# Mutating a minibinder against a YqcC-like protein

The target is a YqcC-like domain-containing protein from Pseudoalteromonas: MNSELLIQLDELETCLKATGLWQDEPISAKALTSTEPFCCDTMTFAQWLQFVFLGKMRTMVESGEALPENMAIAPMAEMVLSEHLYFNAVHQCLKNLDNTIAKSA

The starting design is an 86-residue minibinder: SLPGETPEERRDRVGVRRARIMAEFSTFVLKDFMEDEEKIREWARKLRDIILKAGEPLSEEAREELREILRGFFRKVDEIIREKRQ

Backbone model:
Amino acid sequence: MNSELLIQLDELETCLKATGLWQDEPISAKALTSTEPFCCDTMTFAQWLQFVFLGKMRTMVESGEALPENMAIAPMAEMVLSEHLYFNAVHQCLKNLDNTIAKSA
Amino acid sequence: SLPGETPEERRDRVGVRRARIMAEFSTFVLKDFMEDEEKIREWARKLRDIILKAGEPLSEEAREELREILRGFFRKVDEIIREKRQ
């Protein structure tokens, strides 16, 4: 449900902040125009979650736009963040989002 | 590791799983986060290069699985672009 998704997006933000993966400094507009898969040339996956994913998802949910049918974001995070000390907490937040989206499709 | 699995078999299995995840996640991003057809195709070609590079140390059987994953992925890319043109 849309309100559940907004809560889960807020939980992800809180989790990124609590685990030291949140960046207080803004990211450049140029970084947001990357053509590399996952913006891998201009930002880390954690930065992509913060500066691209969270904002776009909140906009989609709040505007009533069609939501993604499948995200696979938790498996992707496992591949690129699994060495981070607090990865399990971030992974659980992302699994919750993937599951809610899968139920909504 | 799976019971009885050799290090080479594990490397193949992990490599193929990683490619499937990348293709699935990319499909999501291309469909829901991107609009420009040229940029969508450029992203897809770069992902192909990444997956093929990662497959170089794997067995020929695993490399063929990667090619199959990529064929499926590019079919989805064509479908995504067609849908966005409508």
């Amino acid at each position: 449900m849309n309100s559940e998704l907004l809560i889960q997006l807020d939980e992800l933000e809180t989790c990124l902040k609590a685990t030291g993966l949140w960046q207080d400094e803004p990211i450049s507009a140029k970084a947001l125009t990357s053509t590399e898969p996952f913006c891998c040339d201009t930002m880390t996956f954690a930065q992509w979650l913060q500066f691209v994913f969270l904002g776009k998802m909140r906009t989609m949910v709040e505007s009533g736009e069609a939501l993604p049918e499948n995200m696979a974001i938790a498996p992707m995070a496992e591949m690129v963040l699994s060495e981070h000390l607090y990865f399990n907490a971030v992974h659980q937040c992302l699994k919750n989002l993937d599951n809610t989206i899968a139920k909504s499709a | 590791s799976l019971p009885g699995e050799t290090p080479e078999e594990r490397r193949d299995r992990v490599g193929v799983r990683r490619a499937r995840i990348m293709a699935e996640f990319s499909t999501f991003v291309l469909k829901d986060f991107m609009e420009d057809e040229e940029k969508i195709r450029e992203w897809a070609r770069k992902l192909r290069d990444i997956i093929l590079k990662a497959g170089e140390p794997l067995s020929e059987e695993a490399r063929e699985e990667l090619r199959e994953i990529l064929r499926g992925f590019f079919r989805k890319v064509d479908e995504i672009i067609r849908e966005k043109r409508q």

The site has a largely hydrophobic surface that includes target Phe38, Trp48, Phe53, Pro68, Met71, Met76 and Met79. The binder's first helix lies across it, while its second helix meets the target loop from Thr35 to Phe38. All structures and binding effects here are computed, not measured, and may be mistaken. Each trial mutates the best binder so far, called the parent, and is compared with it.

## Trial 1: F28H/D32N/F33N

All three mutations fall in the first helix. Binder Phe28 touches target Phe53, Pro68, Asn70 and Met71; Asp32 meets target Pro68; and Phe33 rests against target Val52, Phe53, Lys56 and Met57.

The variant comes out far behind in the prediction, with no reliable placement on the target. Polar side chains probably replace the buried rings poorly, although no single mutation can be blamed.

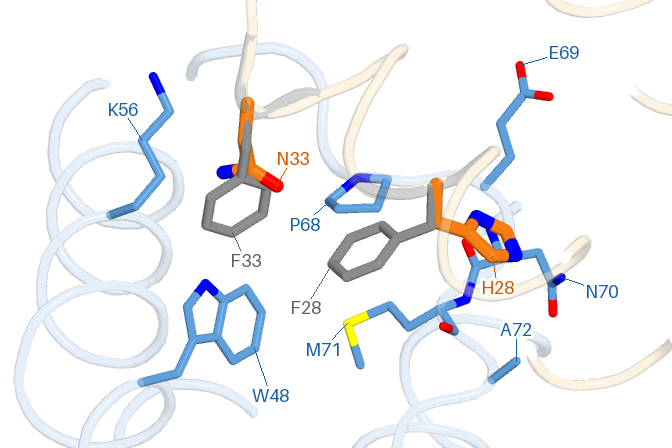
F28H and F33N, laid onto the parent's pose near target Trp48, Lys56 and Pro68, with old side chains gray, new ones orange and target residues blue. Only one of the repeated predictions is pictured each time, with dashes for its possible hydrogen bonds; only those that persist from model to model count as bonds in the text.

## Trial 2: F25I/E42Q

Binder Phe25 sits among target Phe38, Phe45, Trp48, Ile73 and Met76. Glu42, in the second helix, only grazes target Thr35.

The predicted loss is large. The binder's position becomes uncertain, so new contacts cannot be read. F25I is the likelier cause, since a short, branched side chain cannot fill the same space as a flat ring.

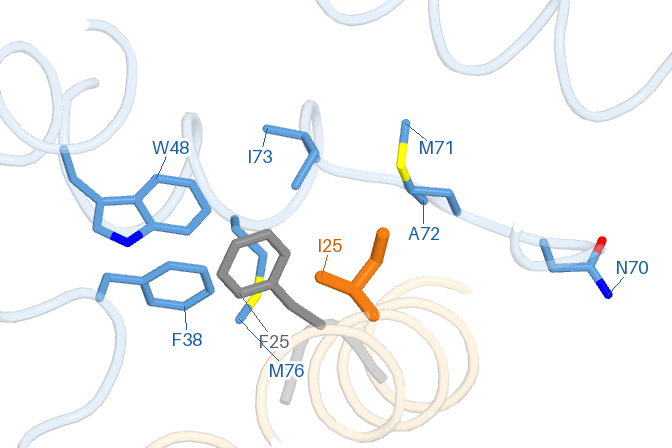
F25I among target Phe38, Trp48, Ile73 and Met76.

## Trial 3: D32W/W43Y/K46H

Binder Asp32 touches only target Pro68. In the second helix, Trp43 covers target Glu36, Pro37 and Phe38, while Lys46 meets target Pro37 and forms a salt bridge with Glu36.

Predicted affinity is higher, and this variant becomes the parent. Trp32 spreads across target Met60, Ala66, Leu67 and Pro68. Tyr43 keeps target Glu36 and Pro37, and His46 hydrogen-bonds to target Glu36 and the Thr35 backbone. Elsewhere, binder Val29 reaches target Phe38, and binder Glu42 hydrogen-bonds to target Thr35. Both the wider hydrophobic coverage and the new hydrogen bonds may contribute.

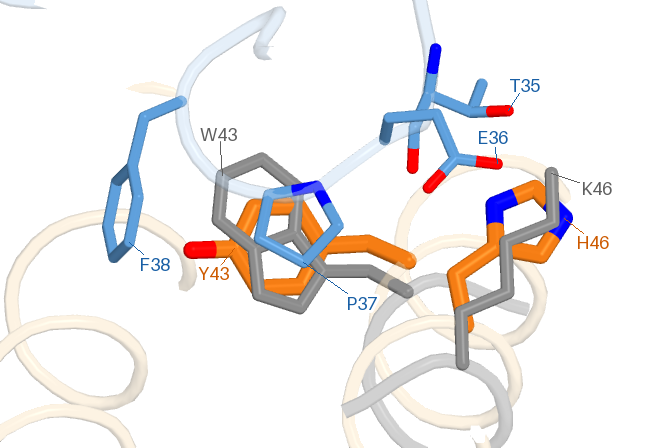
K46H and W43Y beside target Thr35, Glu36, Pro37 and Phe38.

## Trial 4: E24D/F33M/E42Q

Binder Glu24 touches target Ala72, Phe33 lies against the target helix bearing Phe53, and Glu42 hydrogen-bonds to target Thr35.

The prediction is about level, so the parent stays. Asp24 loses steady contact, while Gln42 keeps the hydrogen bond. Met33 meets target Trp48, Val52, Phe53 and Lys56, suggesting that a long, flexible hydrophobic chain can stand in for the ring.

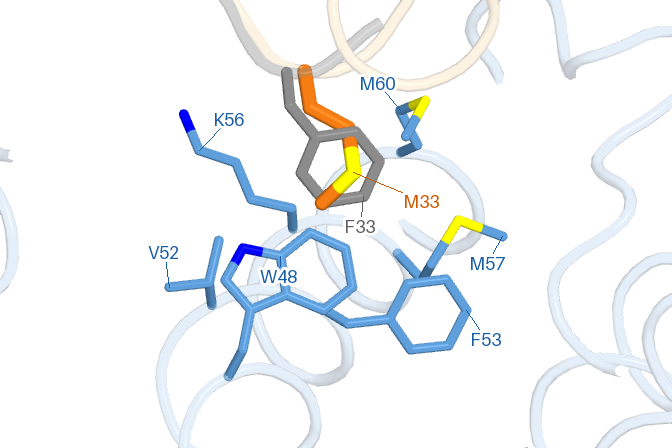
F33M against target Trp48, Val52, Phe53 and Lys56.

## Trial 5: F28Y/F33W/K39N

Two binder rings grow: Phe28, which touches target Phe53, Pro68 and Met71, and Phe33, which shares target Phe53. Binder Lys39, resting on target Thr35, shortens.

This variant scores far below the parent. Trp33 makes broad contact and Asn39 still meets Thr35, but Tyr28 retains only target Met71, and binder Phe25 loses target Phe45 and Met76. The enlarged rings may crowd the interface and shift the first helix.

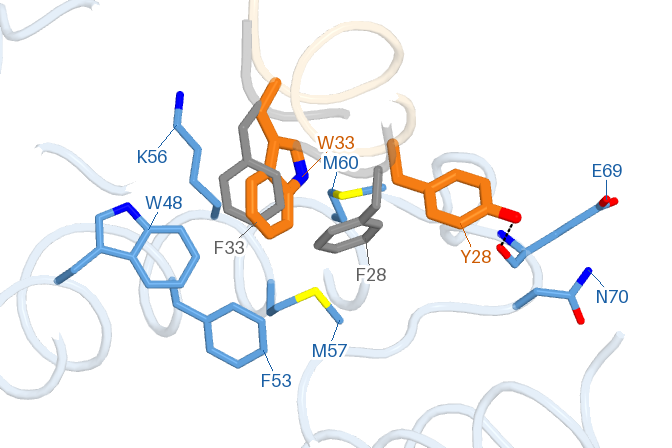
F33W and F28Y near target Trp48, Phe53, Met57 and Met60.

## Trial 6: F25I/W32Y

Binder Phe25 occupies the pocket lined by target Phe45 and Trp48, and Trp32 spans target Met60 and the loop from Ala66 to Pro68.

Predicted affinity is lower. Ile25 reaches neither Phe45 nor Trp48, Tyr32 keeps only Met60 and Pro68, and binder Met22 loses target Met76 and Met79. Together with trial 2, this suggests that isoleucine is too short for the pocket, though neither trial isolates it.

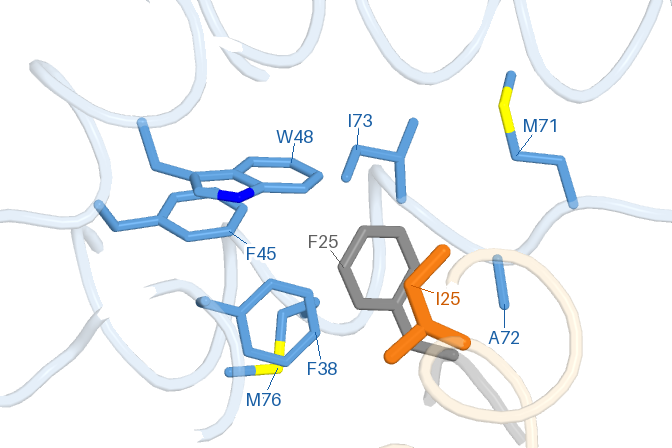
F25I with target Phe38, Phe45, Trp48 and Met76.

## Trial 7: M22L/K39H

Binder Met22 lies against target Met76 and Met79, while Lys39 touches target Thr35.

The variant scores about even with the parent and is not carried forward. Leu22 keeps both methionines and adds target Phe38, and His39 still meets Thr35. Additional contacts evidently need not raise predicted affinity.

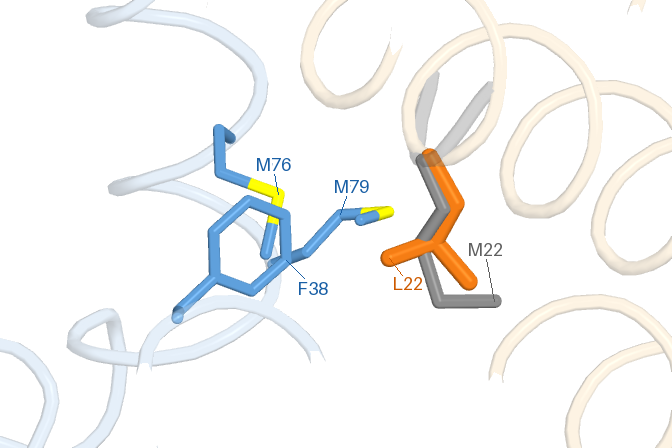
M22L beside target Phe38, Met76 and Met79.

## Trial 8: R18L/E42T/L47Y

In the first helix, Arg18 rests on target Met79. In the second, Glu42 hydrogen-bonds to target Thr35 and Leu47 touches target Pro37.

A large predicted loss follows. Leu18 still meets Met79, Thr42 touches Thr35 without the hydrogen bond, and Tyr47 only brushes Pro37. These modest changes do not explain the size of the loss.

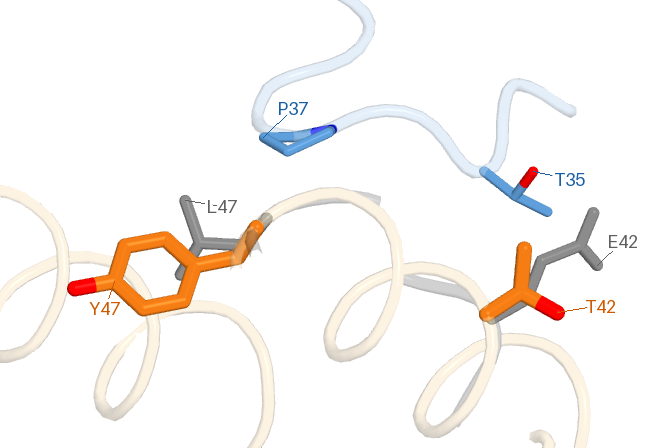
E42T and L47Y next to target Thr35 and Pro37.

## Trial 9: R18N/W32D

Binder Arg18, on target Met79, becomes asparagine. Trp32, which covers target Met60, Ala66, Leu67 and Pro68, reverts to aspartate.

Predicted affinity is much lower. Asn18 preserves the Met79 contact, but Asp32 reaches only Pro68, and binder Val29 loses target Phe38. Uncovering the hydrophobic patch is a plausible cause, although Arg18 is also replaced in trial 8 and may matter more than its contacts imply.

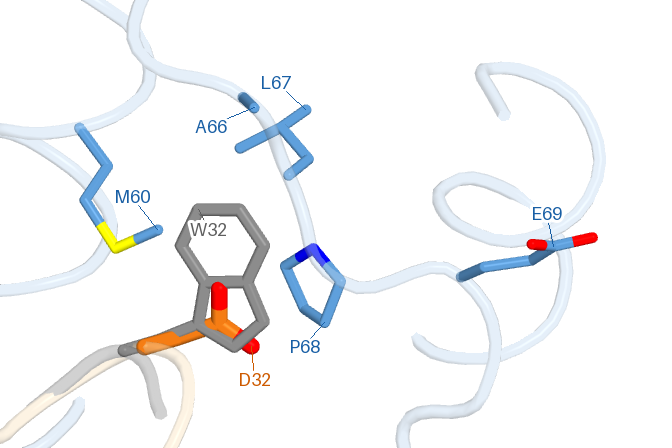
W32D near target Met60, Ala66, Leu67 and Pro68.

## Trial 10: V29L/F33L/Y43V

Binder Val29 fits against target Phe38 and Trp48; Phe33 against target Val52, Phe53, Lys56 and Met57; and Tyr43 against target Glu36 and Pro37.

The combination comes out behind in the prediction. Leu29, despite its greater size, hardly reaches its partners. Leu33 touches only target Trp48 and Lys56, and Val43 meets target Thr35 and Pro37. All three replacements are hydrophobic, so shape probably matters as well as burial.

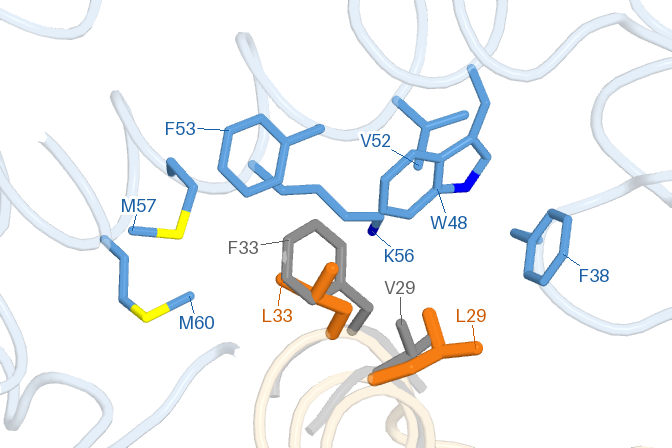
F33L and V29L among target Phe38, Trp48, Phe53 and Lys56.

## Trial 11: M22I/E42G

Binder Met22 contacts target Met76 and Met79, and Glu42 supplies a hydrogen bond to target Thr35.

The result is a predicted loss. Ile22 keeps both methionines and adds target Phe38, but Gly42 has no stable contact, and binder His46 also releases Thr35. Glycine may loosen the second helix, and isoleucine, which branches near the backbone, may suit the first less well.

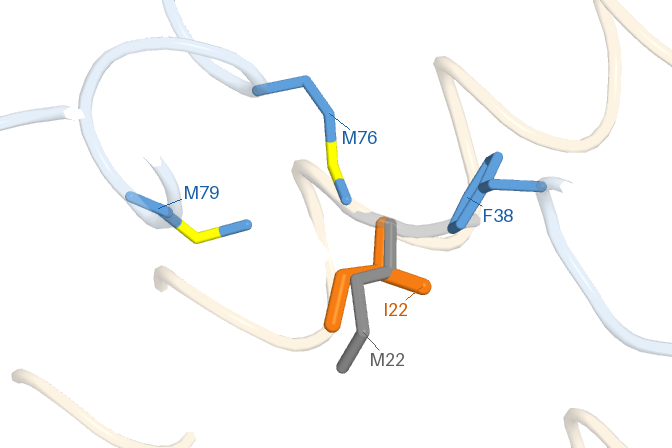
M22I with target Phe38, Met76 and Met79.

## Trial 12: F28A/F33W

One binder ring is removed and its neighbor enlarged. Phe28 touches target Phe53, Pro68 and Met71, while Phe33 meets target Val52, Phe53, Lys56 and Met57.

The pair scores below the parent. Ala28 keeps only Met71. Trp33 extends to target Trp48, Met60 and Met71, but binder Val29 loses target Phe38 and Trp48. Bulk added at one position apparently does not replace a ring removed from another.

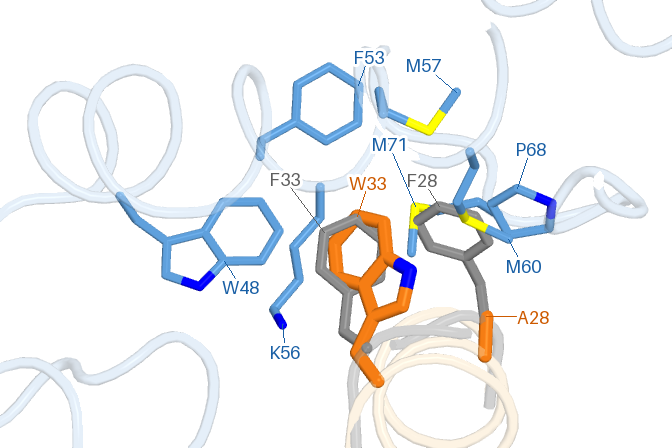
F33W and F28A near target Trp48, Phe53, Pro68 and Met71.

## Trial 13: E24D/F33W/H46Y

Binder Glu24 touches target Ala72, Phe33 sits against the target helix around Phe53, and His46 hydrogen-bonds to target Thr35 and Glu36.

Predicted affinity falls. Asp24 loses its contact, and Tyr46 bonds to Glu36 but not Thr35. Trp33 reaches target Trp48 and Met60, while the unchanged binder Phe28 loses target Phe53. Every variant containing F33W has fallen behind, which is consistent with crowding, though each carries other mutations.

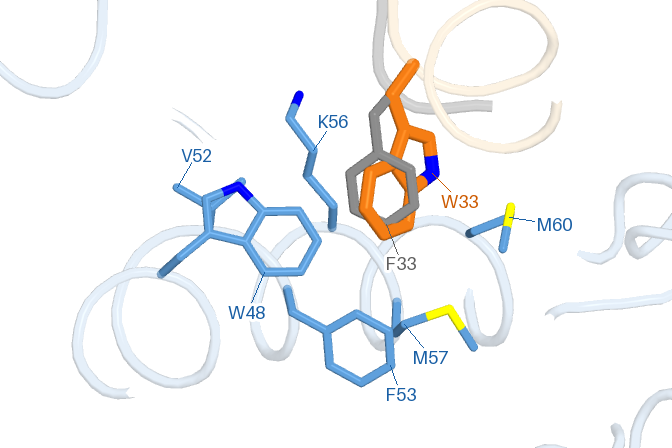
F33W against target Trp48, Phe53, Met57 and Met60.

## Trial 14: F25Y/W32H/Y43F

Three binder rings are exchanged for others: Phe25 in the pocket by target Trp48, Trp32 over target Met60 and Pro68, and Tyr43 on target Glu36 and Pro37.

The variant falls far behind in the prediction, and no dependable binding arrangement emerges. Burying a hydroxyl at position 25 could be costly, as could placing a smaller, more polar ring at 32.

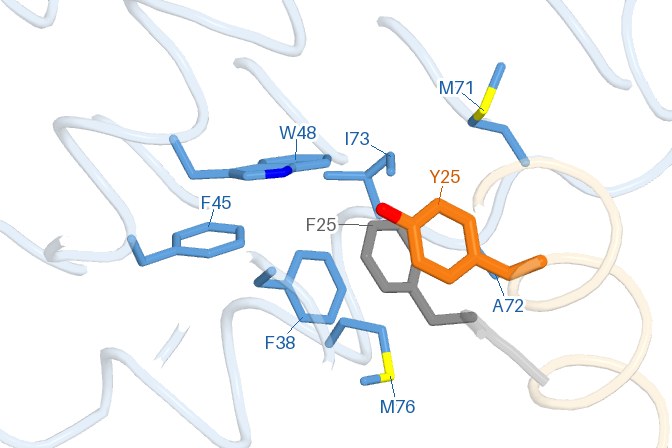
F25Y among target Phe38, Phe45, Trp48 and Ile73.

## Trial 15: W32I/L47I

Binder Trp32 covers target Met60, Ala66, Leu67 and Pro68, and Leu47 touches target Pro37.

This design scores below the parent. Ile47 retains Pro37. Ile32 meets target Lys56, Met60 and Pro68 but misses Ala66 and Leu67, and binder Phe33 loses target Met57. A broad ring may suit this patch better than a compact, branched chain.

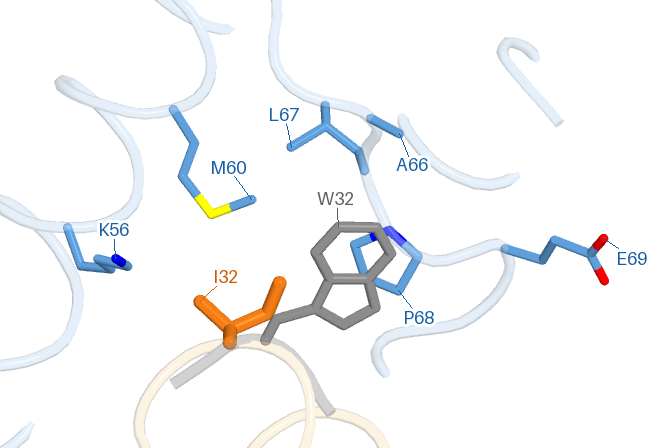
W32I beside target Lys56, Met60, Leu67 and Pro68.

## Trial 16: W32Y/M34Y/K39A

Binder Trp32 lies on the patch around target Met60 and Pro68. Met34, in a binder loop, has no lasting target contact, and Lys39 touches target Thr35.

Predicted affinity is essentially unchanged, and the parent is kept. Tyr32 holds Met60 and Pro68 and makes a backbone hydrogen bond to target Lys56. Tyr34 bonds to the backbone of target Ser34, while Ala39 scarcely reaches Thr35. Tyrosine may suffice at position 32, or the new bonds may offset its smaller surface.

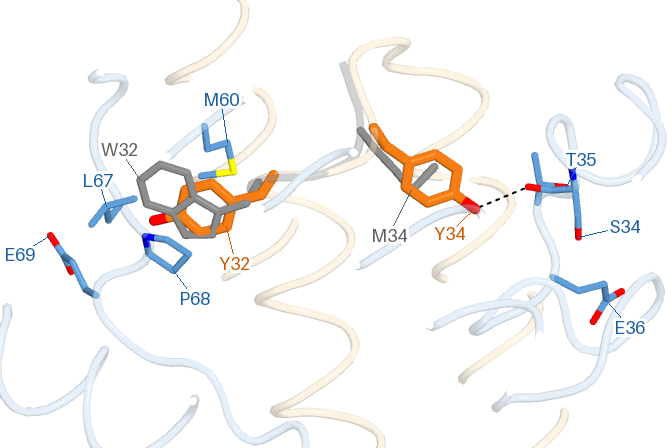
W32Y and M34Y with target Ser34, Thr35, Met60 and Pro68.

## Trial 17: M22A/E42R/H46K

Binder Met22 rests on target Met76 and Met79. Glu42 and His46 both hydrogen-bond to target Thr35, and His46 also bonds to target Glu36.

The mutations bring a predicted loss. Ala22 leaves both methionines, Arg42 only skims Thr35, and Lys46 touches target Glu36 and Pro37 without hydrogen bonds. Lost hydrophobic packing and a looser hold on the loop could each contribute.

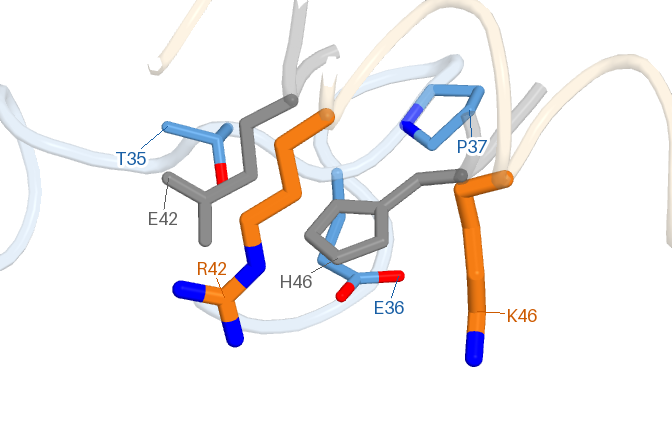
H46K and E42R along target Thr35, Glu36 and Pro37.

## Trial 18: E42S/Y43Q

Binder Glu42 hydrogen-bonds to target Thr35, and Tyr43 lies over target Glu36 and Pro37.

The prediction is roughly a tie, leaving the parent in place. Ser42 makes no stable contact, and binder Lys39 and His46 lose Thr35. However, Gln43 touches Thr35 and bonds to the Glu36 backbone, and binder Glu24 bonds to target Asn70. The target loop seems to accept more than one arrangement of polar partners.

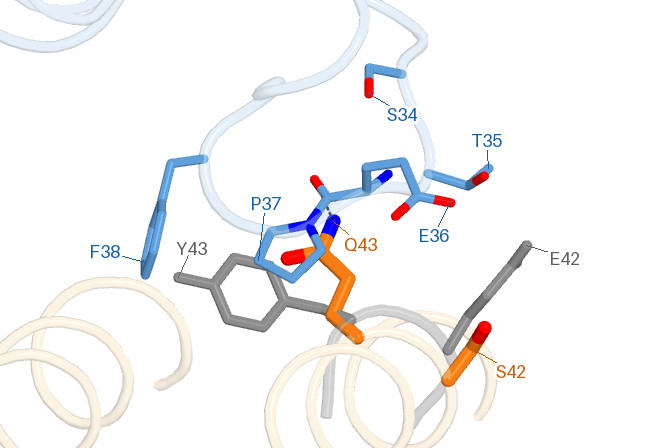
Y43Q and E42S beside the target loop from Ser34 to Phe38.

## Trial 19: M22L/I50M

Binder Met22 contacts target Met76 and Met79, while Ile50, in the second helix, touches target Pro37.

The variant comes out ahead in the prediction and becomes the parent. Leu22 adds target Phe38, Met50 stays on Pro37, and binder Phe33 gains target Trp48. Meanwhile, binder Phe25 loses target Phe45, and His46 loses its hydrogen bond to target Glu36. Better packing around Pro37 and Phe38 is plausible. Because M22L gives no predicted gain alongside K39H in trial 7, I50M or the pairing may matter, but the contacts do not settle this.

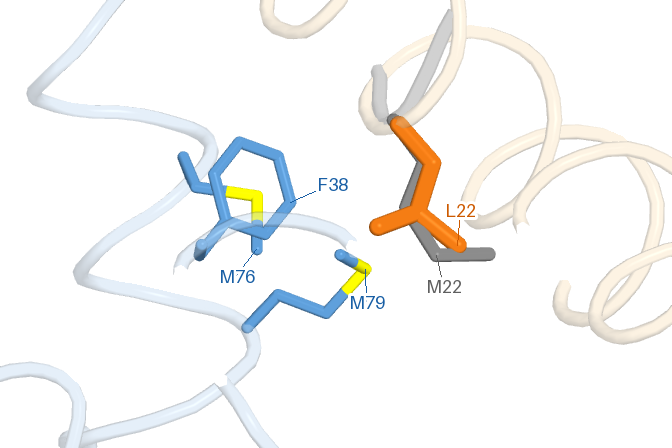
M22L against target Phe38, Met76 and Met79.

## What the target wants from a binder

The best design, from trial 19, carries M22L/D32W/W43Y/K46H/I50M and has far higher predicted affinity than the start: SLPGETPEERRDRVGVRRARILAEFSTFVLKWFMEDEEKIREYARHLRDMILKAGEPLSEEAREELREILRGFFRKVDEIIREKRQ

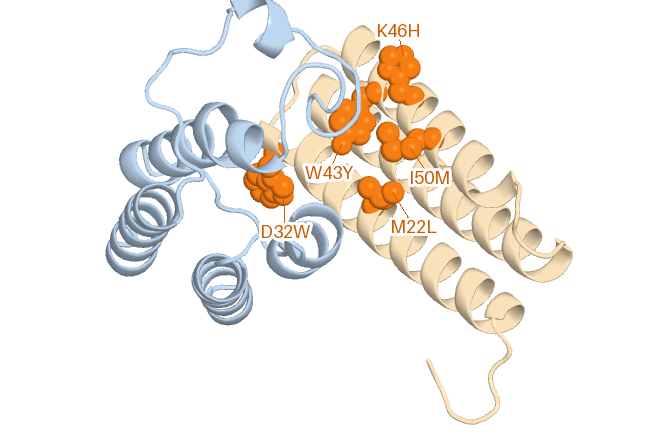
The whole final complex, with the target pale blue, the binder pale orange and side chains that differ from the start shown as orange spheres.

The predictions favor a closely fitted hydrophobic face on the binder's first helix, although mutations made in groups leave each preference an inference. Phe25 fills the pocket by target Phe38 and Trp48, with Val29 alongside, and Phe28 and Phe33 flank target Phe53. Methionine appears tolerable at 33. Position 32 favors tryptophan, or possibly tyrosine, over the target loop at Pro68. Binder Ile21 and Leu22 cover target Met76 and Met79, and Arg18 seems worth keeping.

On the second helix, the predictions favor Leu47 and Met50 against target Pro37, with hydrogen-bonding partners for the Thr35 and Glu36 region drawn from binder positions 42, 43 and 46. Binder position 39 accepts histidine or alanine in the combinations tried.

The predictions disfavor variants with smaller or more polar replacements at binder positions 25 and 28; tryptophan, leucine or asparagine at 33; a small polar or branched side chain at 32; alanine at 22; or glycine at 42.